# Side-chain preferences at the interface of a STAS/SEC14 domain-containing protein

A methionine at the very tip of the chain distinguishes this site on a STAS/SEC14 domain-containing protein from Bacteroidota. It begins a loop that leads into a strand, beside a helix bearing both hydrophobic and charged side chains. A 66-residue minibinder is modelled against this surface through its second and third helices.

Target sequence: MSLPPVTFELKEHYLLVTGHGVRNSLTGMIDSASLIMKMARETNSHKMLVDFRQLQINVRITEAFNIVKTYEKKMPDLRTVLVAAVFESHHRAFASYWQEVSSKRGFTIKVFEDFGEAEKWLLKQD

Starting binder sequence: PTPEKLVSDFREKLAKIDTAKESVRSIQDFKKYLEKLRDEGKFTSEETQNMKNQADYILIEKYKNS

Folding the sequences together gives this model.
């Protein structure tokens, strides 16, 4: 049996989300984000560490704009959550653009290539 | 106990948990227990990973449609 698209672990100070598999479409990206946000609401989590190091992203970098527009429409309460997201370096261009667009739209999403640095940043936030 | 029995028991336990926080904690505890059984030689790494994957899907099913 394969891993699901995302898995969850509740840490003392944040919700750990781990992404698995391949995302080949905007729909795939949004379906995972919706599930993540549902779990964040249900656990009353305002900090998330999102580990995407095992995730393969096969959508165009410009799709990050559409992803963030969908956050505004379907999950505007994501603005109340601090997100540290970890990517492998081959996704740096996507991750960097996603962070930039997110920030311009009022979301706090910071990207990292090192899990330890992401966790350190997240734990320092109020 | 068989892998099937362990996963079935976990499903029944999770169905009775009322909060998402406790649901997520219970899967974490179950996974640690499965790892202990693997380390004791009771199950292979493949069997252990399969049970962990089933538990993750059960958690997702619980909250995806709630």
């Amino acid at each position: 049996m394969s891993l699901p698209p995302v898995t969850f672990e509740l840490k003392e100070h944040y919700l750990l989300v781990t992404g698995h598999g391949v995302r080949n479409s905007l729909t795939g990206m949004i379906d995972s984000a919706s599930l993540i946000m549902k779990m964040a609401r249900e656990t009353n989590s305002h900090k998330m560490l999102v580990d995407f190091r095992q995730l393969q992203i096969n959508v165009r970098i410009t799709e990050a704009f559409n992803i963030v527009k969908t956050y505004e429409k379907k999950m505007p309460d994501l603005r109340t959550v601090l997100v540290a997201a970890v990517f492998e370096s081959h996704h740096r261009a996507f991750a960097s653009y996603w962070q930039e667009v997110s920030s311009k739209r009022g979301f706090t999403i910071k990207v990292f290539e090192d899990f330890g640095e992401a966790e350190k940043w997240l734990l320092k936030q109020d | 106990p068989t892998p099937e029995k362990l996963v079935s028991d976990f499903r029944e336990k999770l169905a009775k948990i009322d909060t998402a926080k406790e649901s997520v904690r219970s899967i974490q505890d179950f996974k640690k227990y499965l790892e202990k059984l693997r380390d004791e030689g009771k199950f292979t790494s493949e069997e252990t990973q399969n049970m962990k994957n089933q538990a993750d899907y059960i958690l997702i099913e619980k909250y995806k449609n709630s």

All structures and binding outcomes here are computational predictions, not measurements. Each variant is made from the best design so far, the incumbent, and its mutations are carried forward only if it ranks higher.

## The target's helix and N-terminal loop

The first variant combines R to F at position 25 with Y to D at position 63, where the original residues contact target L10 and M39, respectively. Predicted affinity falls sharply. F25 still meets L10, while D63 lies against target K38 and M39, close to E42. Repulsion between the two carboxylates may contribute, although neither mutation is tested alone.

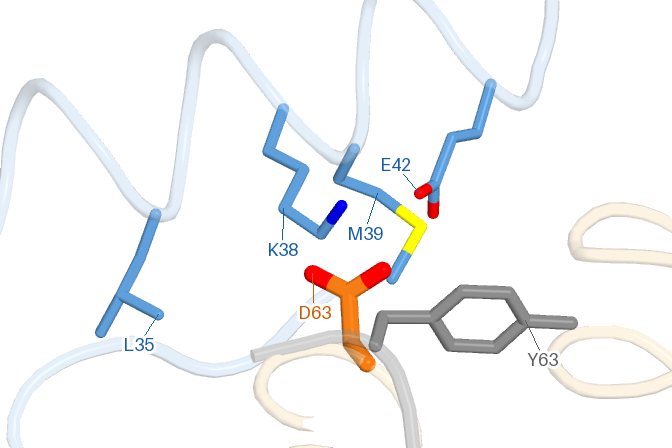
Y to D at position 63, with the old side chain gray, the new one orange, and target L35, K38, M39 and E42 blue. These views use one predicted model apiece and draw its polar contacts as dashes; the text goes by what most predictions agree on, which may be fewer bonds.

D to N at position 56 neutralizes a side chain resting on target P4 and T7. The ranking is essentially unchanged, so D56 stays. Asparagine keeps both contacts, suggesting that the charge matters little here.

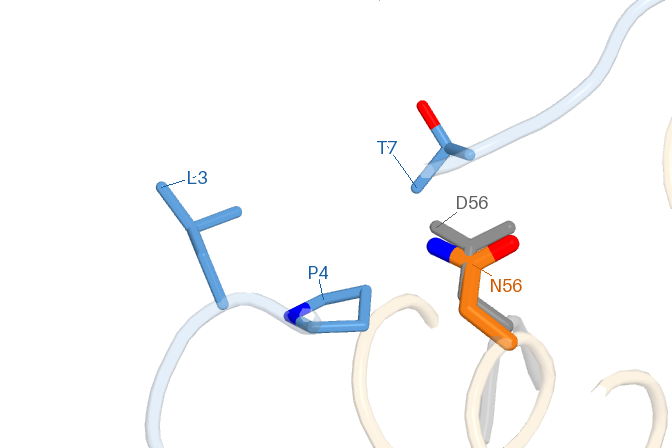
D to N at position 56, beside target L3, P4 and T7.

Binder N53 lies along target M1, S2 and L3 and hydrogen-bonds to the M1 backbone. N to F at position 53 is predicted to impair binding severely. The ring touches M1 and L3 but cannot supply the hydrogen bond, which probably helps hold the end of the loop.

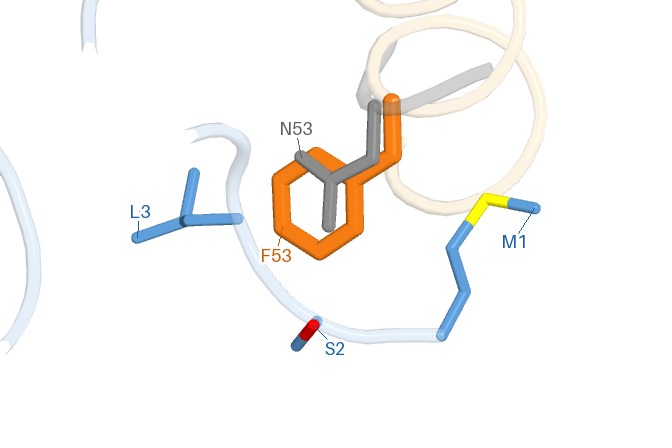
N to F at position 53, beside target M1, S2 and L3.

## The L10–T43 patch, the strand and the loop

K to R at position 21 replaces a lysine that contacts target L10 and T43. Predicted affinity rises, and this variant becomes the incumbent. Arginine preserves both contacts and adds a hydrogen bond to the T43 backbone, plausibly because its guanidinium group reaches farther and offers more donors.

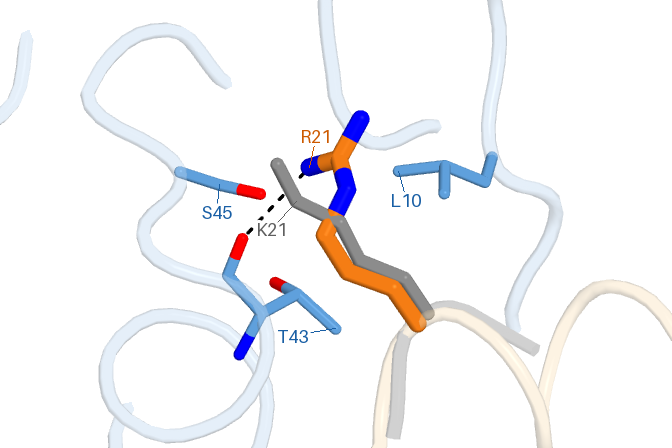
K to R at position 21, near target L10, T43 and S45.

R to S at position 21 removes that arginine, while the accompanying Y to I at position 57 replaces a ring that covers target M1, L3 and P4 and hydrogen-bonds to the L3 backbone. The pair ranks far lower. Serine scarcely reaches L10 and T43, and isoleucine retains only M1 and P4. Both backbone bonds disappear, so either mutation could be costly.

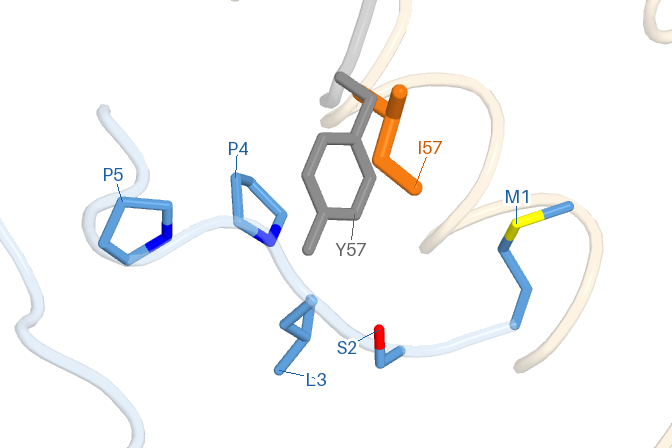
Y to I at position 57, against target M1 through P5.

The next variant makes Q to R at position 54 and L to F at position 59. The glutamine contacts target M1, and the leucine only grazes target F8 and M39. A large drop in predicted affinity follows. R54 stays on M1 and F59 rests on M39, but binder A20 loses target T43 and binder N53 loses target S2. The bulkier residues may disturb the fit, though contacts are also gained and the cause is unclear.

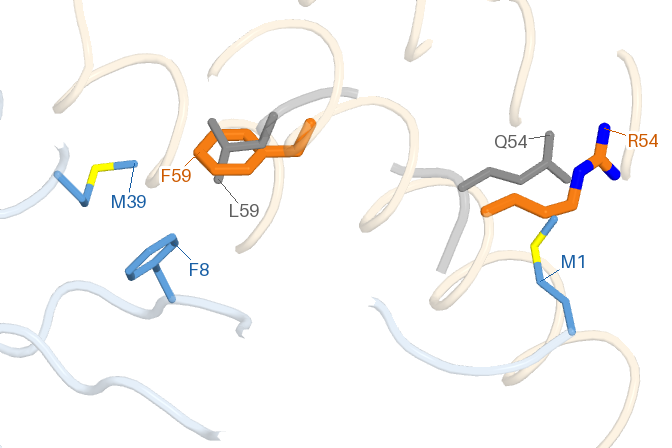
Q to R at position 54 and L to F at position 59, with target M1, F8 and M39.

R to K at position 21 and Y to N at position 57 together replace the residues bonded to the backbones of target T43 and L3. This variant ranks far below the incumbent. Lysine loses the T43 bond, while asparagine bonds to the target S2 backbone but packs only against P4. Beyond the cost of restoring lysine, a small polar group may be a poor substitute for a broad ring.

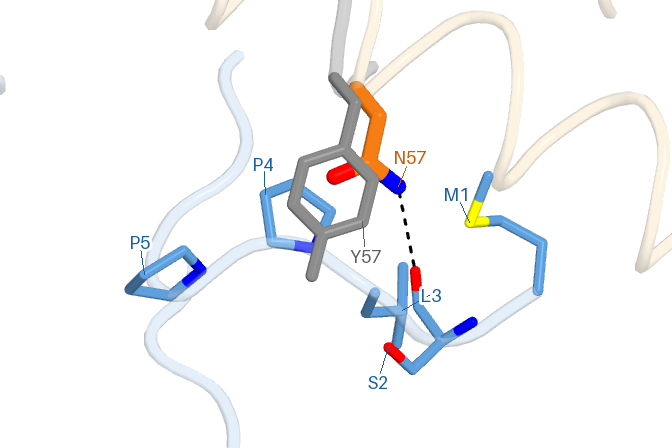
Y to N at position 57, against target M1 through P5.

R to P at position 21, facing target L10 and T43, is paired with D to I at position 56, facing target P4 and T7. Predicted binding suffers greatly. The binder cannot be placed reliably, so its contacts are unknown. Proline lacks a backbone amide hydrogen and may disrupt the second helix, but a role for isoleucine cannot be excluded.

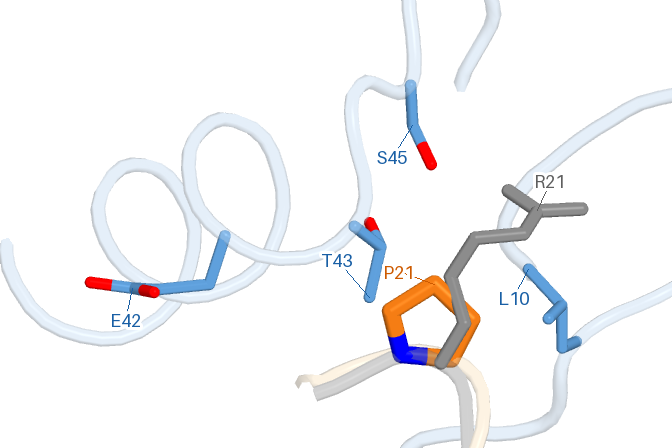
R to P at position 21, superimposed on the earlier design's pose near target L10, E42, T43 and S45.

Q to N at position 28 shortens a residue that touches target E9 and hydrogen-bonds to the L10 backbone. Predicted affinity holds about level, and Q28 is retained. Asparagine keeps the E9 contact without the bond, which therefore seems dispensable.

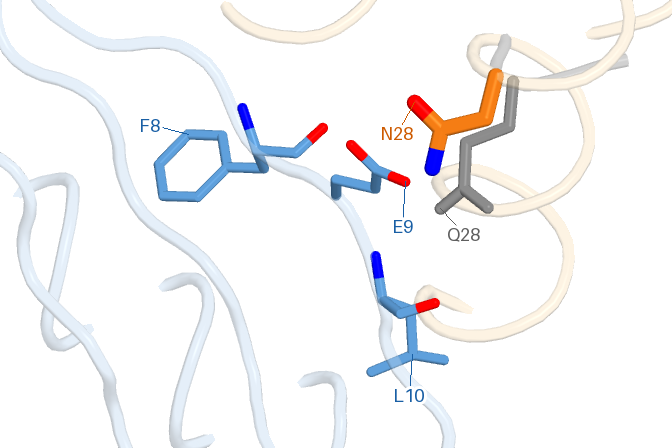
Q to N at position 28, along target F8, E9 and L10.

Y to F at position 57 removes only the hydroxyl from the ring over target M1, L3 and P4. The variant ranks lower. Phenylalanine maintains those contacts and adds S2, which points to the missing hydrogen bond with the L3 backbone as the likely cost.

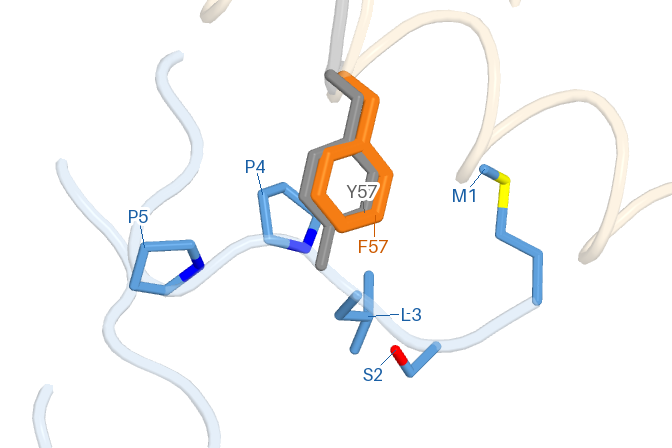
Y to F at position 57, against target M1 through P5.

## The face around M39 and the flanking contacts

Y to V at position 63 puts a small branched side chain in place of a ring that, in the incumbent, touches target M39 and E42. The mutation is predicted to improve binding and joins R21 in the incumbent. Valine nestles against target L35, K38 and M39, whose nonpolar portions appear to suit a compact hydrophobic group. Binder V24 also reaches M39, and binder S66 gains a hydrogen bond to E42.

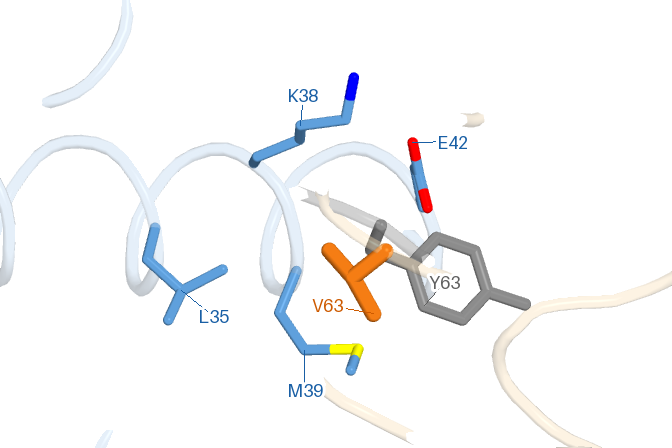
Y to V at position 63, facing target L35, K38, M39 and E42.

R to E at position 21 reverses the charge beside target L10 and T43, while L to A at position 59 trims a residue now resting on target M39. Predicted affinity falls steeply. Glutamate keeps only L10, and alanine has no consistent partner. Losing the T43 bond and the M39 contact could each contribute.

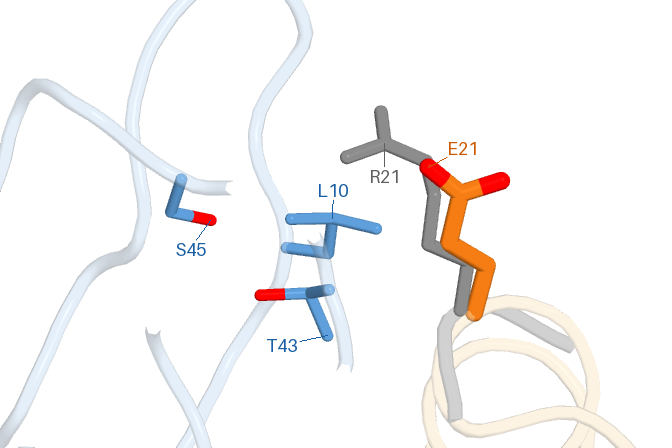
R to E at position 21, near target L10, T43 and S45.

In the incumbent, binder N50 hydrogen-bonds to the backbone of target M1. With N to F at position 50, the design ranks lower. The ring contacts M1 without that bond, and binder N53 no longer packs against target M1 or S2. As at position 53, an amide seems to suit the chain end better than a ring.

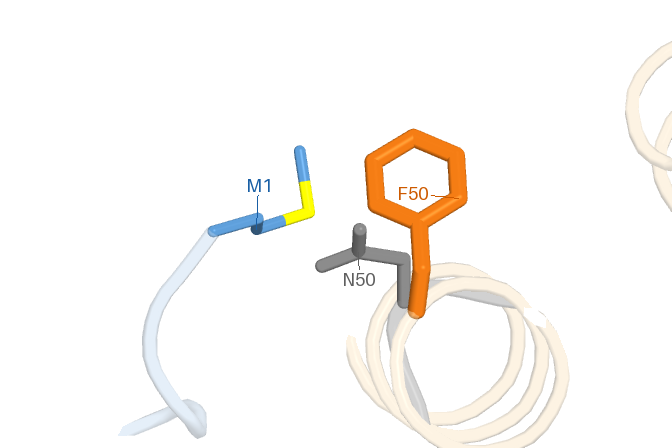
N to F at position 50, beside target M1.

V to Q at position 63 introduces a longer, polar side chain where valine meets target L35, K38 and M39. It is predicted to impair binding greatly. The binder shifts, glutamine finds no stable contact, and binder I60 loses L35, while binder N50 and N53 lose contacts with target M1. Hydrophobic packing here may thus help position the whole third helix.

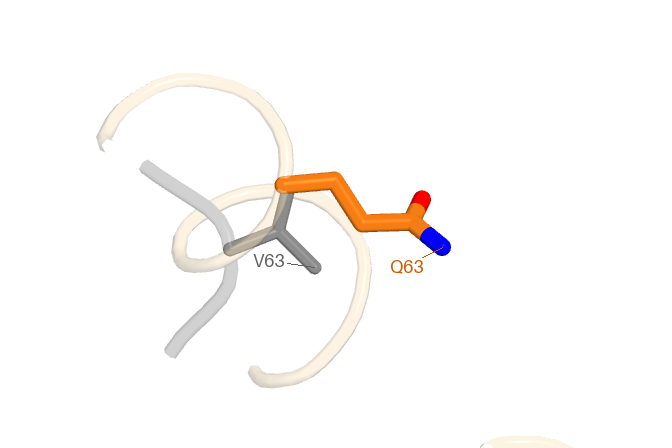
V to Q at position 63, with the old binder superimposed on the new pose.

K to M at position 64 alters a residue that only brushes target L35 and K38. The ranking hardly moves, leaving K64 in place. Methionine is equally peripheral, which probably explains the indifference.

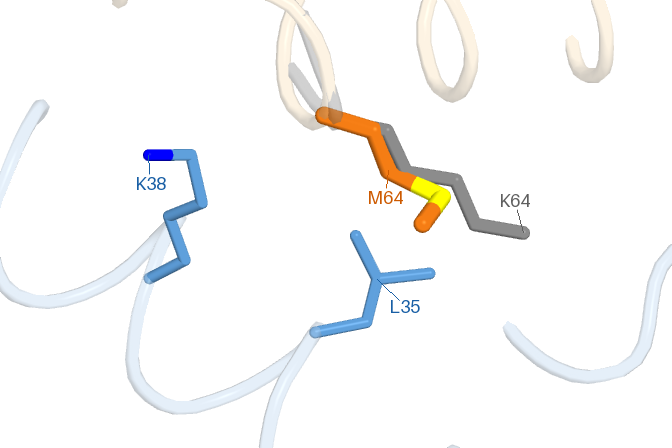
K to M at position 64, near target L35 and K38.

Binder A20 sits against target E42 and T43. After A to D at position 20, predicted affinity is much lower. Aspartate touches E42 but no longer T43, and placing two negative charges so close is the likely penalty.

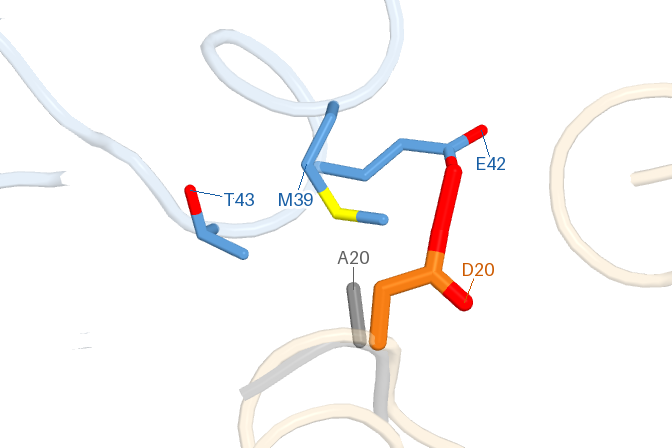
A to D at position 20, facing target M39, E42 and T43.

I to L at position 27 changes a residue with no persistent target contact, and Y to W at position 57 enlarges the ring over target M1, L3 and P4. Together they rank higher, and both are kept. Leucine only skims target F8. Tryptophan extends the packing to P5 and hydrogen-bonds to the backbone of S2 in place of L3, while binder I60 gains F8. A broad ring with a donor fits the earlier results at position 57, although the two mutations' contributions are not separated.

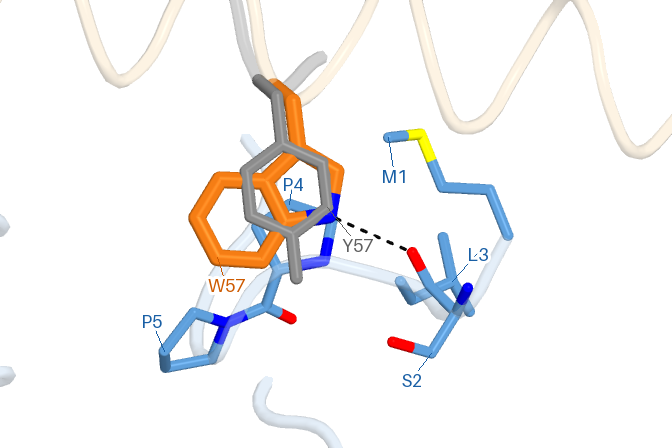
Y to W at position 57, against target M1 through P5.

## The interface as a whole

This last incumbent is the best design overall and ranks far above the start. It carries K to R at position 21, I to L at position 27, Y to W at position 57 and Y to V at position 63.

Final binder sequence: PTPEKLVSDFREKLAKIDTARESVRSLQDFKKYLEKLRDEGKFTSEETQNMKNQADWILIEKVKNS

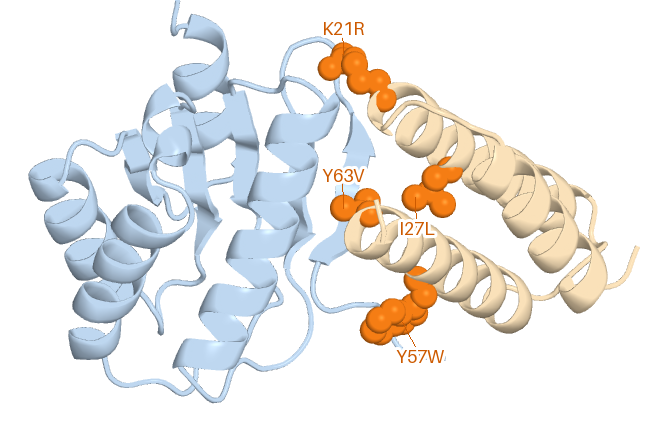
The final complex, with the target pale blue, the binder pale orange and the side chains that differ from the start as orange spheres.

The predictions favor a binder that engages three regions. At the target's N-terminal loop, they prefer a large aromatic hydrogen-bond donor at binder position 57, with asparagines at 50 and 53 to meet the M1 backbone. At target L10 and T43, they prefer arginine at position 21, which reaches the T43 backbone. Against target L35, K38 and M39, they prefer a compact hydrophobic residue such as valine at position 63.

Binder positions 28, 56 and 64 tolerate the single mutations tested. The changes to avoid are an acid at position 20 beside target E42, phenylalanine in place of the hydrogen-bonding residues at 50, 53 or 57, and a polar side chain at 63. Paired mutations also argue, less directly, against shortening the side chains at 21 and 57 or replacing the leucine at 59.